The target is a head-tail adaptor protein, of the kind that helps join a bacteriophage's head to its tail.

Target sequence: MQAGKLKDRVTLYGARTGENEPSWPVVGTAWAGFQEPRSVGRAEPSGIRAVDSTFVRMRYRPDVEQGQLIQRGADWYIIESVEPGQSRSELAISARRIIGHAAQYRQKSEVVDVPVLAFLTRENIYVGPMNEPRYQIELFQPQLPYPWGRRGDQITTRGVTYVVDGVVEGSDDGVTLRVMGTV

The starting design is a 93-residue minibinder: MRLSEAQLEALRAVAAEVDPELASELPELVRDVGEFFEGRTPSGAEVYVFLTEEDEDGELLFLTVRTPDGEYFYFRLNLRTHRVRRLDPDEDD

The two are predicted to dock like this:
Amino acid sequence: MQAGKLKDRVTLYGARTGENEPSWPVVGTAWAGFQEPRSVGRAEPSGIRAVDSTFVRMRYRPDVEQGQLIQRGADWYIIESVEPGQSRSELAISARRIIGHAAQYRQKSEVVDVPVLAFLTRENIYVGPMNEPRYQIELFQPQLPYPWGRRGDQITTRGVTYVVDGVVEGSDDGVTLRVMGTV
Amino acid sequence: MRLSEAQLEALRAVAAEVDPELASELPELVRDVGEFFEGRTPSGAEVYVFLTEEDEDGELLFLTVRTPDGEYFYFRLNLRTHRVRRLDPDEDD
């Protein structure tokens, strides 16, 4: 890991709280140094979380832990591990960048679009008399308007609007989830 | 480990640049610390001290201080030279 400057200002968020209205409480802010993975042809993305880790340095503080989130401008990261750095006065953080395509999320019965990141997959399952494909769309929960994942919600990305059928059972881990949708 | 009076005075002088109350309390709190120390000043600042051998200069003492209002200050003391400096928030170690 390159010893780099701590020149990026970040906001740290805690794990999701709230039973009916989820939130990610602010832990604080910090200066951090980022080492992004190289972009050469590594494993294909398989979800909204980048395959390769981003390494993040920051000065020691006691309130940073696995499962928290880092926001750097428009970029989001999920903390996977926090260890002492090369110097005990620093933290060495391994995190996963939230990736995907720009999308607009519209709750059913609303007229306002909310910008989100979405990672689109296509299941090779054709349903109904028109042989329409079904899609799973992975989403980053902190960007979503609550309530989310309801039948009739819409996701528009790259010129295509998908109508949400519901949340894929078992996909909600408190940070990301998948919805099932059709064109 | 026990810090010398010169080391404690250097720490006090640098801490005074940002918080007179911290400067008055920090030296006594960290006078005799191990390789890792966690404590609290009478005024409520949380203090974390780390001894490390990460520099060509030898052993360094790093301090992380969180004030009661949530501000962070960072100090680096070179145990051989007695140099103390406050680390800027965006500065490398």

The site combines the target's strand residues Trp31, Arg59 and Glu90 with loops near its N-terminus, around Tyr60 and around Ser89. All structures and changes in binding described here come from computation, and no measurement has confirmed them. Each mutant is made from and compared with the current lead, initially the starting design. Replacements are always in the binder.

## Mutant 1

What follows from three conservative loop replacements, Ser43Thr, Leu87Ile and Asp92Glu?

Prediction: Affinity is expected to stay about the same. Position 43 makes no steady target contact either way, and Ile87 rests against the target's Arg59 as leucine does. Glu92 only grazes the target's Gly4 and Lys5, whereas aspartate packs against Lys5. Binder Asp88 also loses its backbone hydrogen bond to Arg59. The starting design remains the current lead.

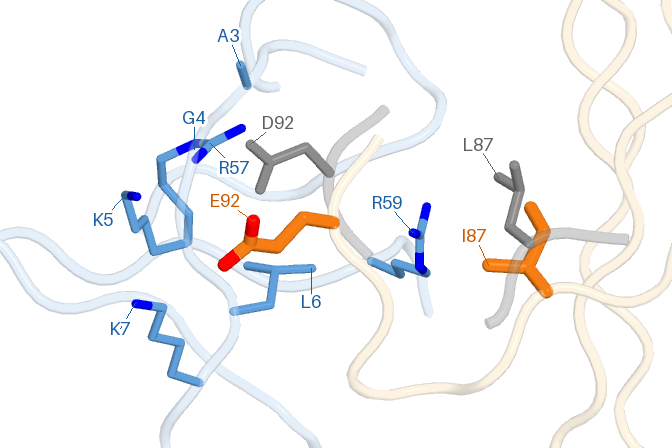
Asp92Glu and Leu87Ile near the target's Gly4, Lys5 and Arg59, with old side chains gray, new ones orange and target residues blue. Throughout, dashed lines are the polar contacts of just the one model drawn; some don't hold up in repeat predictions, and the text doesn't count them.

## Mutant 2

How does Tyr72Glu, in strand 4, affect binding?

Prediction: It is expected to reduce affinity greatly. Tyr72 lies against the target's Arg61, while the mutant has no reliably modelled binding arrangement. Glutamate might seem a natural partner for arginine, but its charge probably cannot substitute for the broad surface of a ring. The current lead stays.

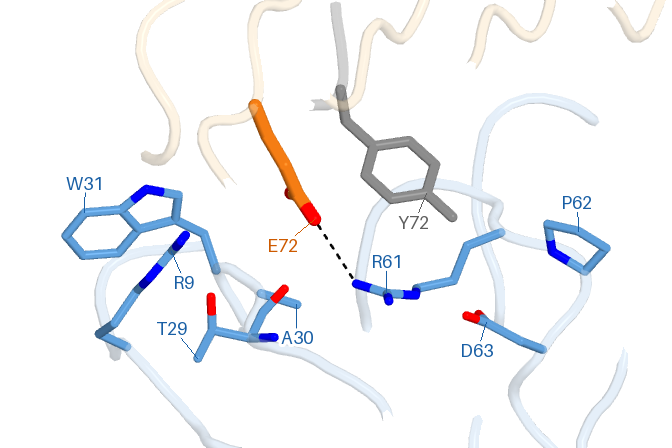
Tyr72Glu with the target's Arg61, Pro62 and Asp63.

## Mutant 3

What happens with Thr64Phe in strand 3 and Tyr74Trp in strand 4?

Prediction: The mutant ranks worse and is set aside. In the current lead, Thr64 meets the target's Tyr60 and Tyr74 meets its Arg59. The mutant cannot be placed with confidence. Both new side chains are larger, so crowding is plausible, though either could be responsible.

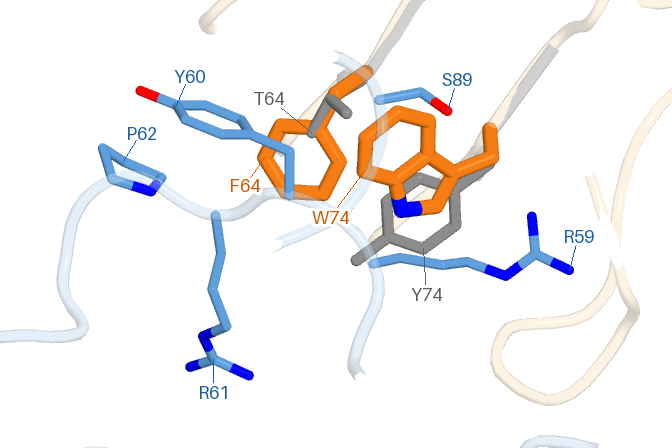
Thr64Phe and Tyr74Trp overlaid on the earlier pose, near the target's Arg59 and Tyr60.

## Mutant 4

How does Tyr72Asp in strand 4 fare alongside Asp90Leu in the C-terminal tail?

Prediction: The pair is computed to be unfavorable and is not kept. It removes the ring lying on the target's Arg61 and changes a residue touching the target's Trp31. The new contacts are uncertain. Losing the ring fits mutant 2, but the leucine's share is unknown.

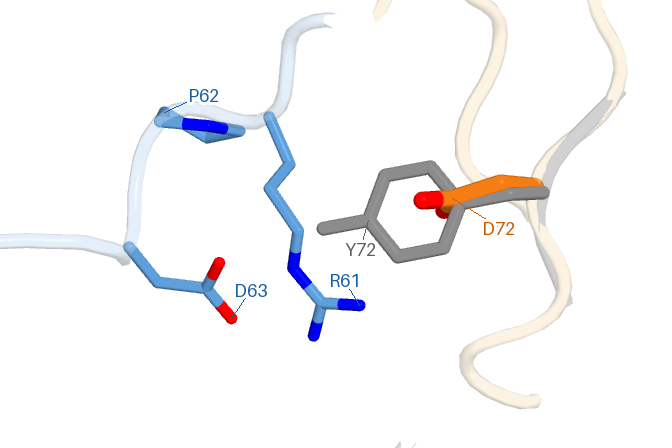
Tyr72Asp overlaid on the earlier pose, beside the target's Arg61, Pro62 and Asp63.

## Mutant 5

What does Thr64Ala do on its own in strand 3?

Prediction: A large enhancement of affinity is expected. Threonine presses against the target's Tyr60, which alanine only brushes, and binder Tyr74 gains a hydrogen bond to the Tyr60 backbone. Removing a branched, polar side chain may let the target's loop settle more comfortably on the sheet. The gain comes even though binder Asp90 loses contact with the target's Trp31, and binder Asp93 with its Ser89 and Glu90. This mutant becomes the current lead.

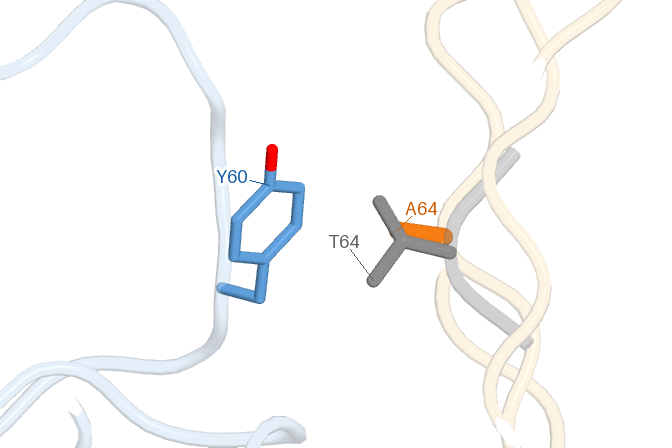
Thr64Ala beside the target's Tyr60.

## Mutant 6

What is the effect of Tyr48Asn, Phe50Thr and Leu51Gly, all in strand 2?

Prediction: This mutant ranks far worse. Tyr48 covers the target's Tyr60 and Pro62, but asparagine keeps only Pro62. Phe50 packs against the target's Tyr60 and Arg88; threonine still meets Tyr60 but hydrogen-bonds to Arg88 instead. Gly51 grazes Arg88, where leucine has no steady contact, and binder Thr52 and Glu53 add hydrogen bonds to that residue.

These polar gains apparently cannot repay the loss of two aromatic rings, and glycine may also weaken the strand. The current lead is retained.

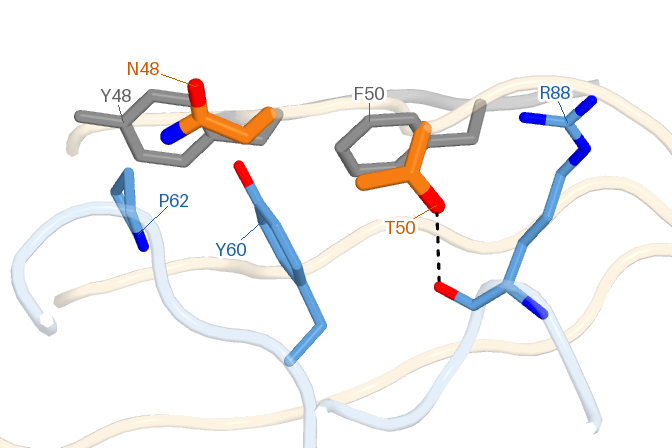
Phe50Thr and Tyr48Asn near the target's Tyr60, Pro62 and Arg88, with the old binder overlaid on the new pose.

## Mutant 7

How do the tail replacements Asp88Gly and Asp93Asn change the ranking?

Prediction: Together they rank better. Gly88 preserves the backbone hydrogen bond to the target's Arg59, which needs no side chain. Asp93 has no steady contact in the current lead, whereas Asn93 hydrogen-bonds to the target's Arg59 and Ser89. A neutral amide may sit more easily near the target's acidic Glu90, although glycine's flexibility could also contribute. Both are carried forward.

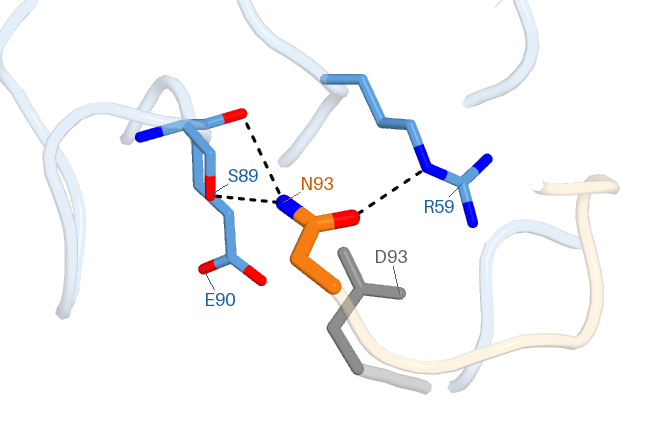
Asp93Asn with the target's Arg59, Ser89 and Glu90.

## Mutant 8

What comes of the loop replacement Glu53Ala?

Prediction: The ranking is essentially unchanged. Neither side chain steadily contacts the target, so this charge appears to matter little. Glu53 stays.

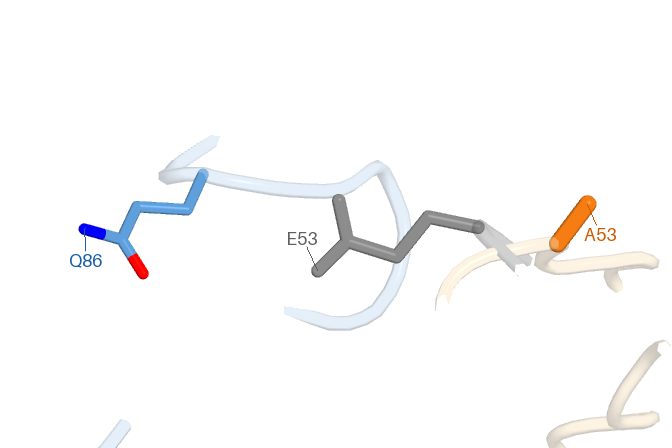
Glu53Ala and the target's Gln86.

## Mutant 9

What about Tyr48Lys in strand 2, Glu53Arg in a loop and Ala64Tyr in strand 3?

Prediction: The combination is computed to be strongly unfavorable and is dropped. No dependable pose emerges. Lysine removes the ring covering the target's Tyr60 and Pro62, and tyrosine adds bulk where alanine just reaches Tyr60. Both are likelier causes than position 53, which has no steady contact in the current lead, but none is tested alone.

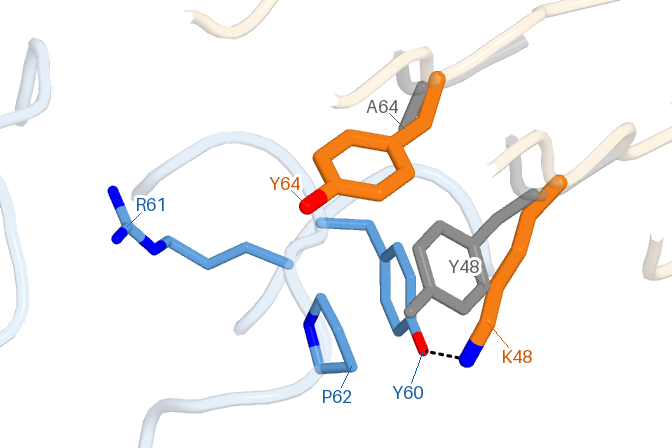
Tyr48Lys and Ala64Tyr near the target's Tyr60, Arg61 and Pro62.

## Mutant 10

How do Leu51Phe in strand 2, Tyr72Phe in strand 4 and Asp90Leu in the tail fare?

Prediction: A sharp reduction in affinity is expected, so the current lead holds. In that lead, Leu51 makes no steady contact, Tyr72 packs against the target's Arg61 and Pro62, and Asp90 skims its Lys5. The mutant's placement is uncertain. Phenylalanine keeps the ring at position 72, hinting that the hydroxyl matters too, but the other replacements could equally explain the loss.

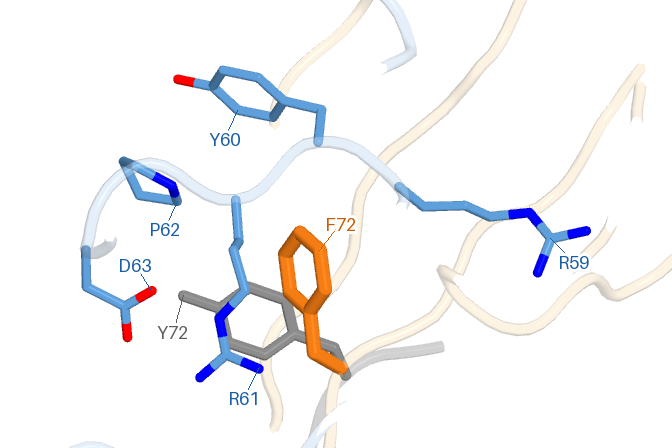
Tyr72Phe overlaid on the earlier pose, near the target's Arg61, Pro62 and Asp63.

## Mutant 11

What results from Arg83Glu in strand 5 with Pro89Asp in the tail?

Prediction: The pair ranks worse and is not adopted. Position 83 has no steady target contact in either form. Pro89 nestles against the target's Leu6 and Trp31 and shares a backbone hydrogen bond with Leu6; aspartate retains only the Trp31 contact. A rigid, nonpolar ring probably suits this hydrophobic patch better, though the charge reversal at 83 may also count.

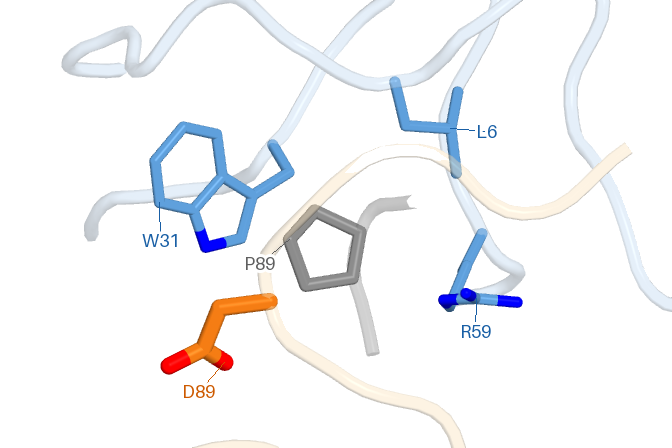
Pro89Asp with the target's Leu6, Trp31 and Arg59.

## Mutant 12

What happens when Tyr72Asp in strand 4 accompanies Pro89Ala in the tail?

Prediction: The mutant ranks far worse, leaving the current lead in place. It gives up the tyrosine on the target's Arg61 and Pro62 and the proline on its Leu6 and Trp31. Its own contacts cannot be modelled reliably, but weakening two separate anchors would explain the result.

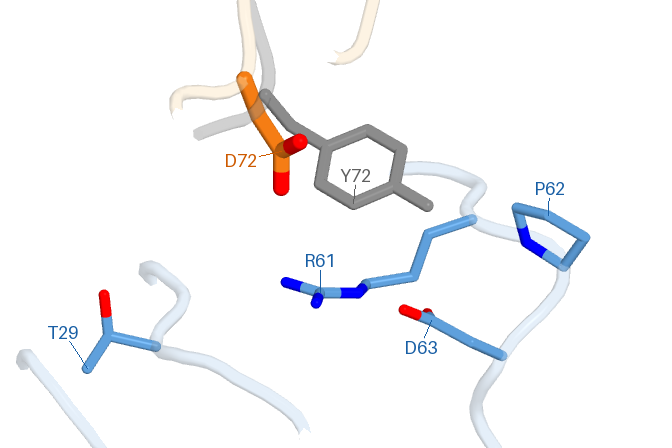
Tyr72Asp overlaid on the earlier pose, with the target's Thr29, Arg61, Pro62 and Asp63.

## Mutant 13

What do Ala23Gly and Ser24Ala in helix 2 do together with Glu91Asp in the tail?

Prediction: They are expected to enhance affinity. Neither helix position steadily touches the target before or after, and Asp91 makes the same backbone hydrogen bond to the target's Arg59 as glutamate. The contacts do not explain the gain. All three join the current lead.

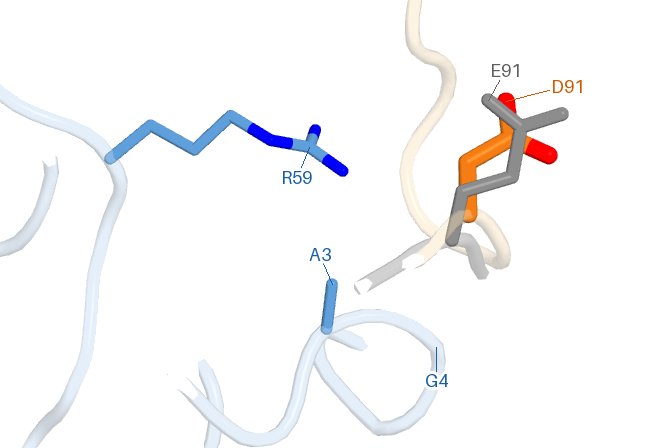
Glu91Asp near the target's Ala3, Gly4 and Arg59.

## Mutant 14

How does Phe36Gln in strand 1 combine with Asp91Tyr and Asp92Ile in the tail?

Prediction: The set is computed to be unfavorable. Position 36 trades packing against the target's Arg88 for a hydrogen bond. Tyr91 keeps the backbone bond to the target's Arg59 and adds contact with its Gly4 and Lys5. Ile92 forms a backbone bond with Gly4, which aspartate merely grazes, and packs against the target's Leu6 and Glu90.

Among other shifts, binder Phe62 moves from the target's Arg59 to Tyr60, binder Tyr72 loses the target's Asp63, and binder Pro89 no longer packs against Leu6. The new contacts may come at the expense of better ones, or removing two negative charges near a basic surface may be costly. The current lead stays.

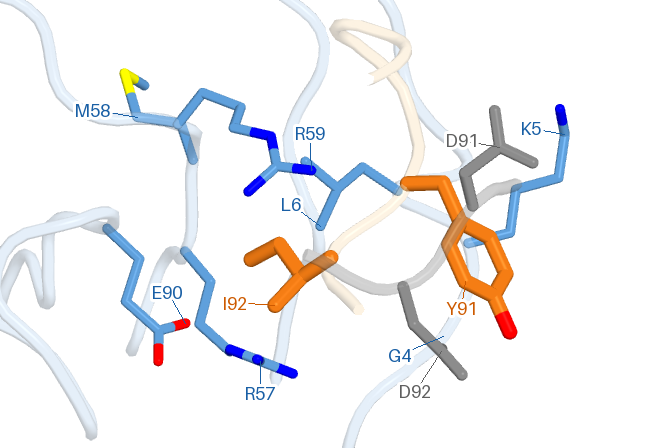
Asp92Ile and Asp91Tyr with the target's Gly4, Lys5, Leu6, Arg59 and Glu90.

## Mutant 15

What does Asp55Pro do in its loop?

Prediction: Little change in affinity is expected. Neither residue makes steady target contact, and the loop seems to tolerate proline. The replacement is not kept.

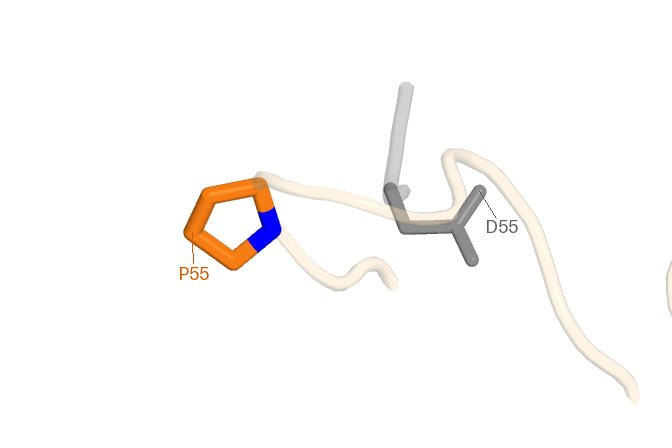
Asp55Pro with the old binder overlaid on the new pose and no target residue close enough to draw.

## What the predictions favor

The best design is mutant 13, which carries Ala23Gly, Ser24Ala, Thr64Ala, Asp88Gly, Glu91Asp and Asp93Asn. It ranks far better than the start, and its interface is predicted with confidence.

Final sequence: MRLSEAQLEALRAVAAEVDPELGAELPELVRDVGEFFEGRTPSGAEVYVFLTEEDEDGELLFLAVRTPDGEYFYFRLNLRTHRVRRLGPDDDN

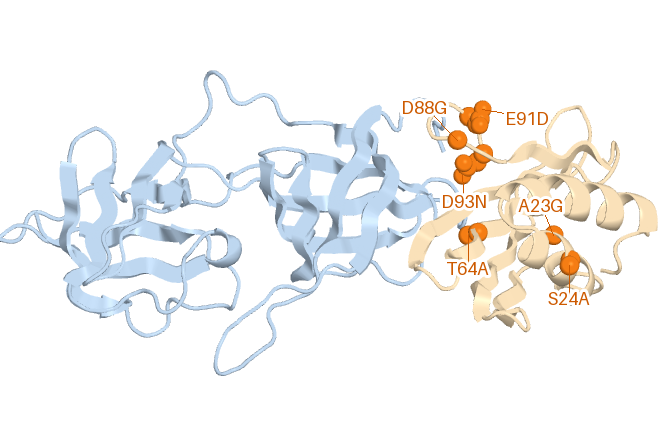
The final complex, with the target pale blue, the binder pale orange and side chains that differ from the start as orange spheres.

The predictions favor an aromatic sheet face with a small residue at binder position 64, next to the target's Tyr60. The binder's Tyr48 and Phe50 pack against Tyr60, its Phe36 and Phe50 against the target's Arg88, and its Phe62 and Tyr74 against the target's Arg59. Binder Tyr72 spans the target's Arg61, Pro62 and Asp63, hydrogen-bonding to the last. Binder Glu71 adds a salt bridge to the target's Arg9, though no mutant tests it.

In the binder's tail, they favor proline at 89 against the target's Leu6 and Trp31, backbone hydrogen bonds from 88 and 91 to its Arg59, and a neutral amide at 93 reaching its Arg59 and Ser89. They disfavor an acid in place of Tyr72 and, on evidence from combined replacements, bulk at 64, loss of Pro89, and trading the sheet's aromatic rings for polar side chains.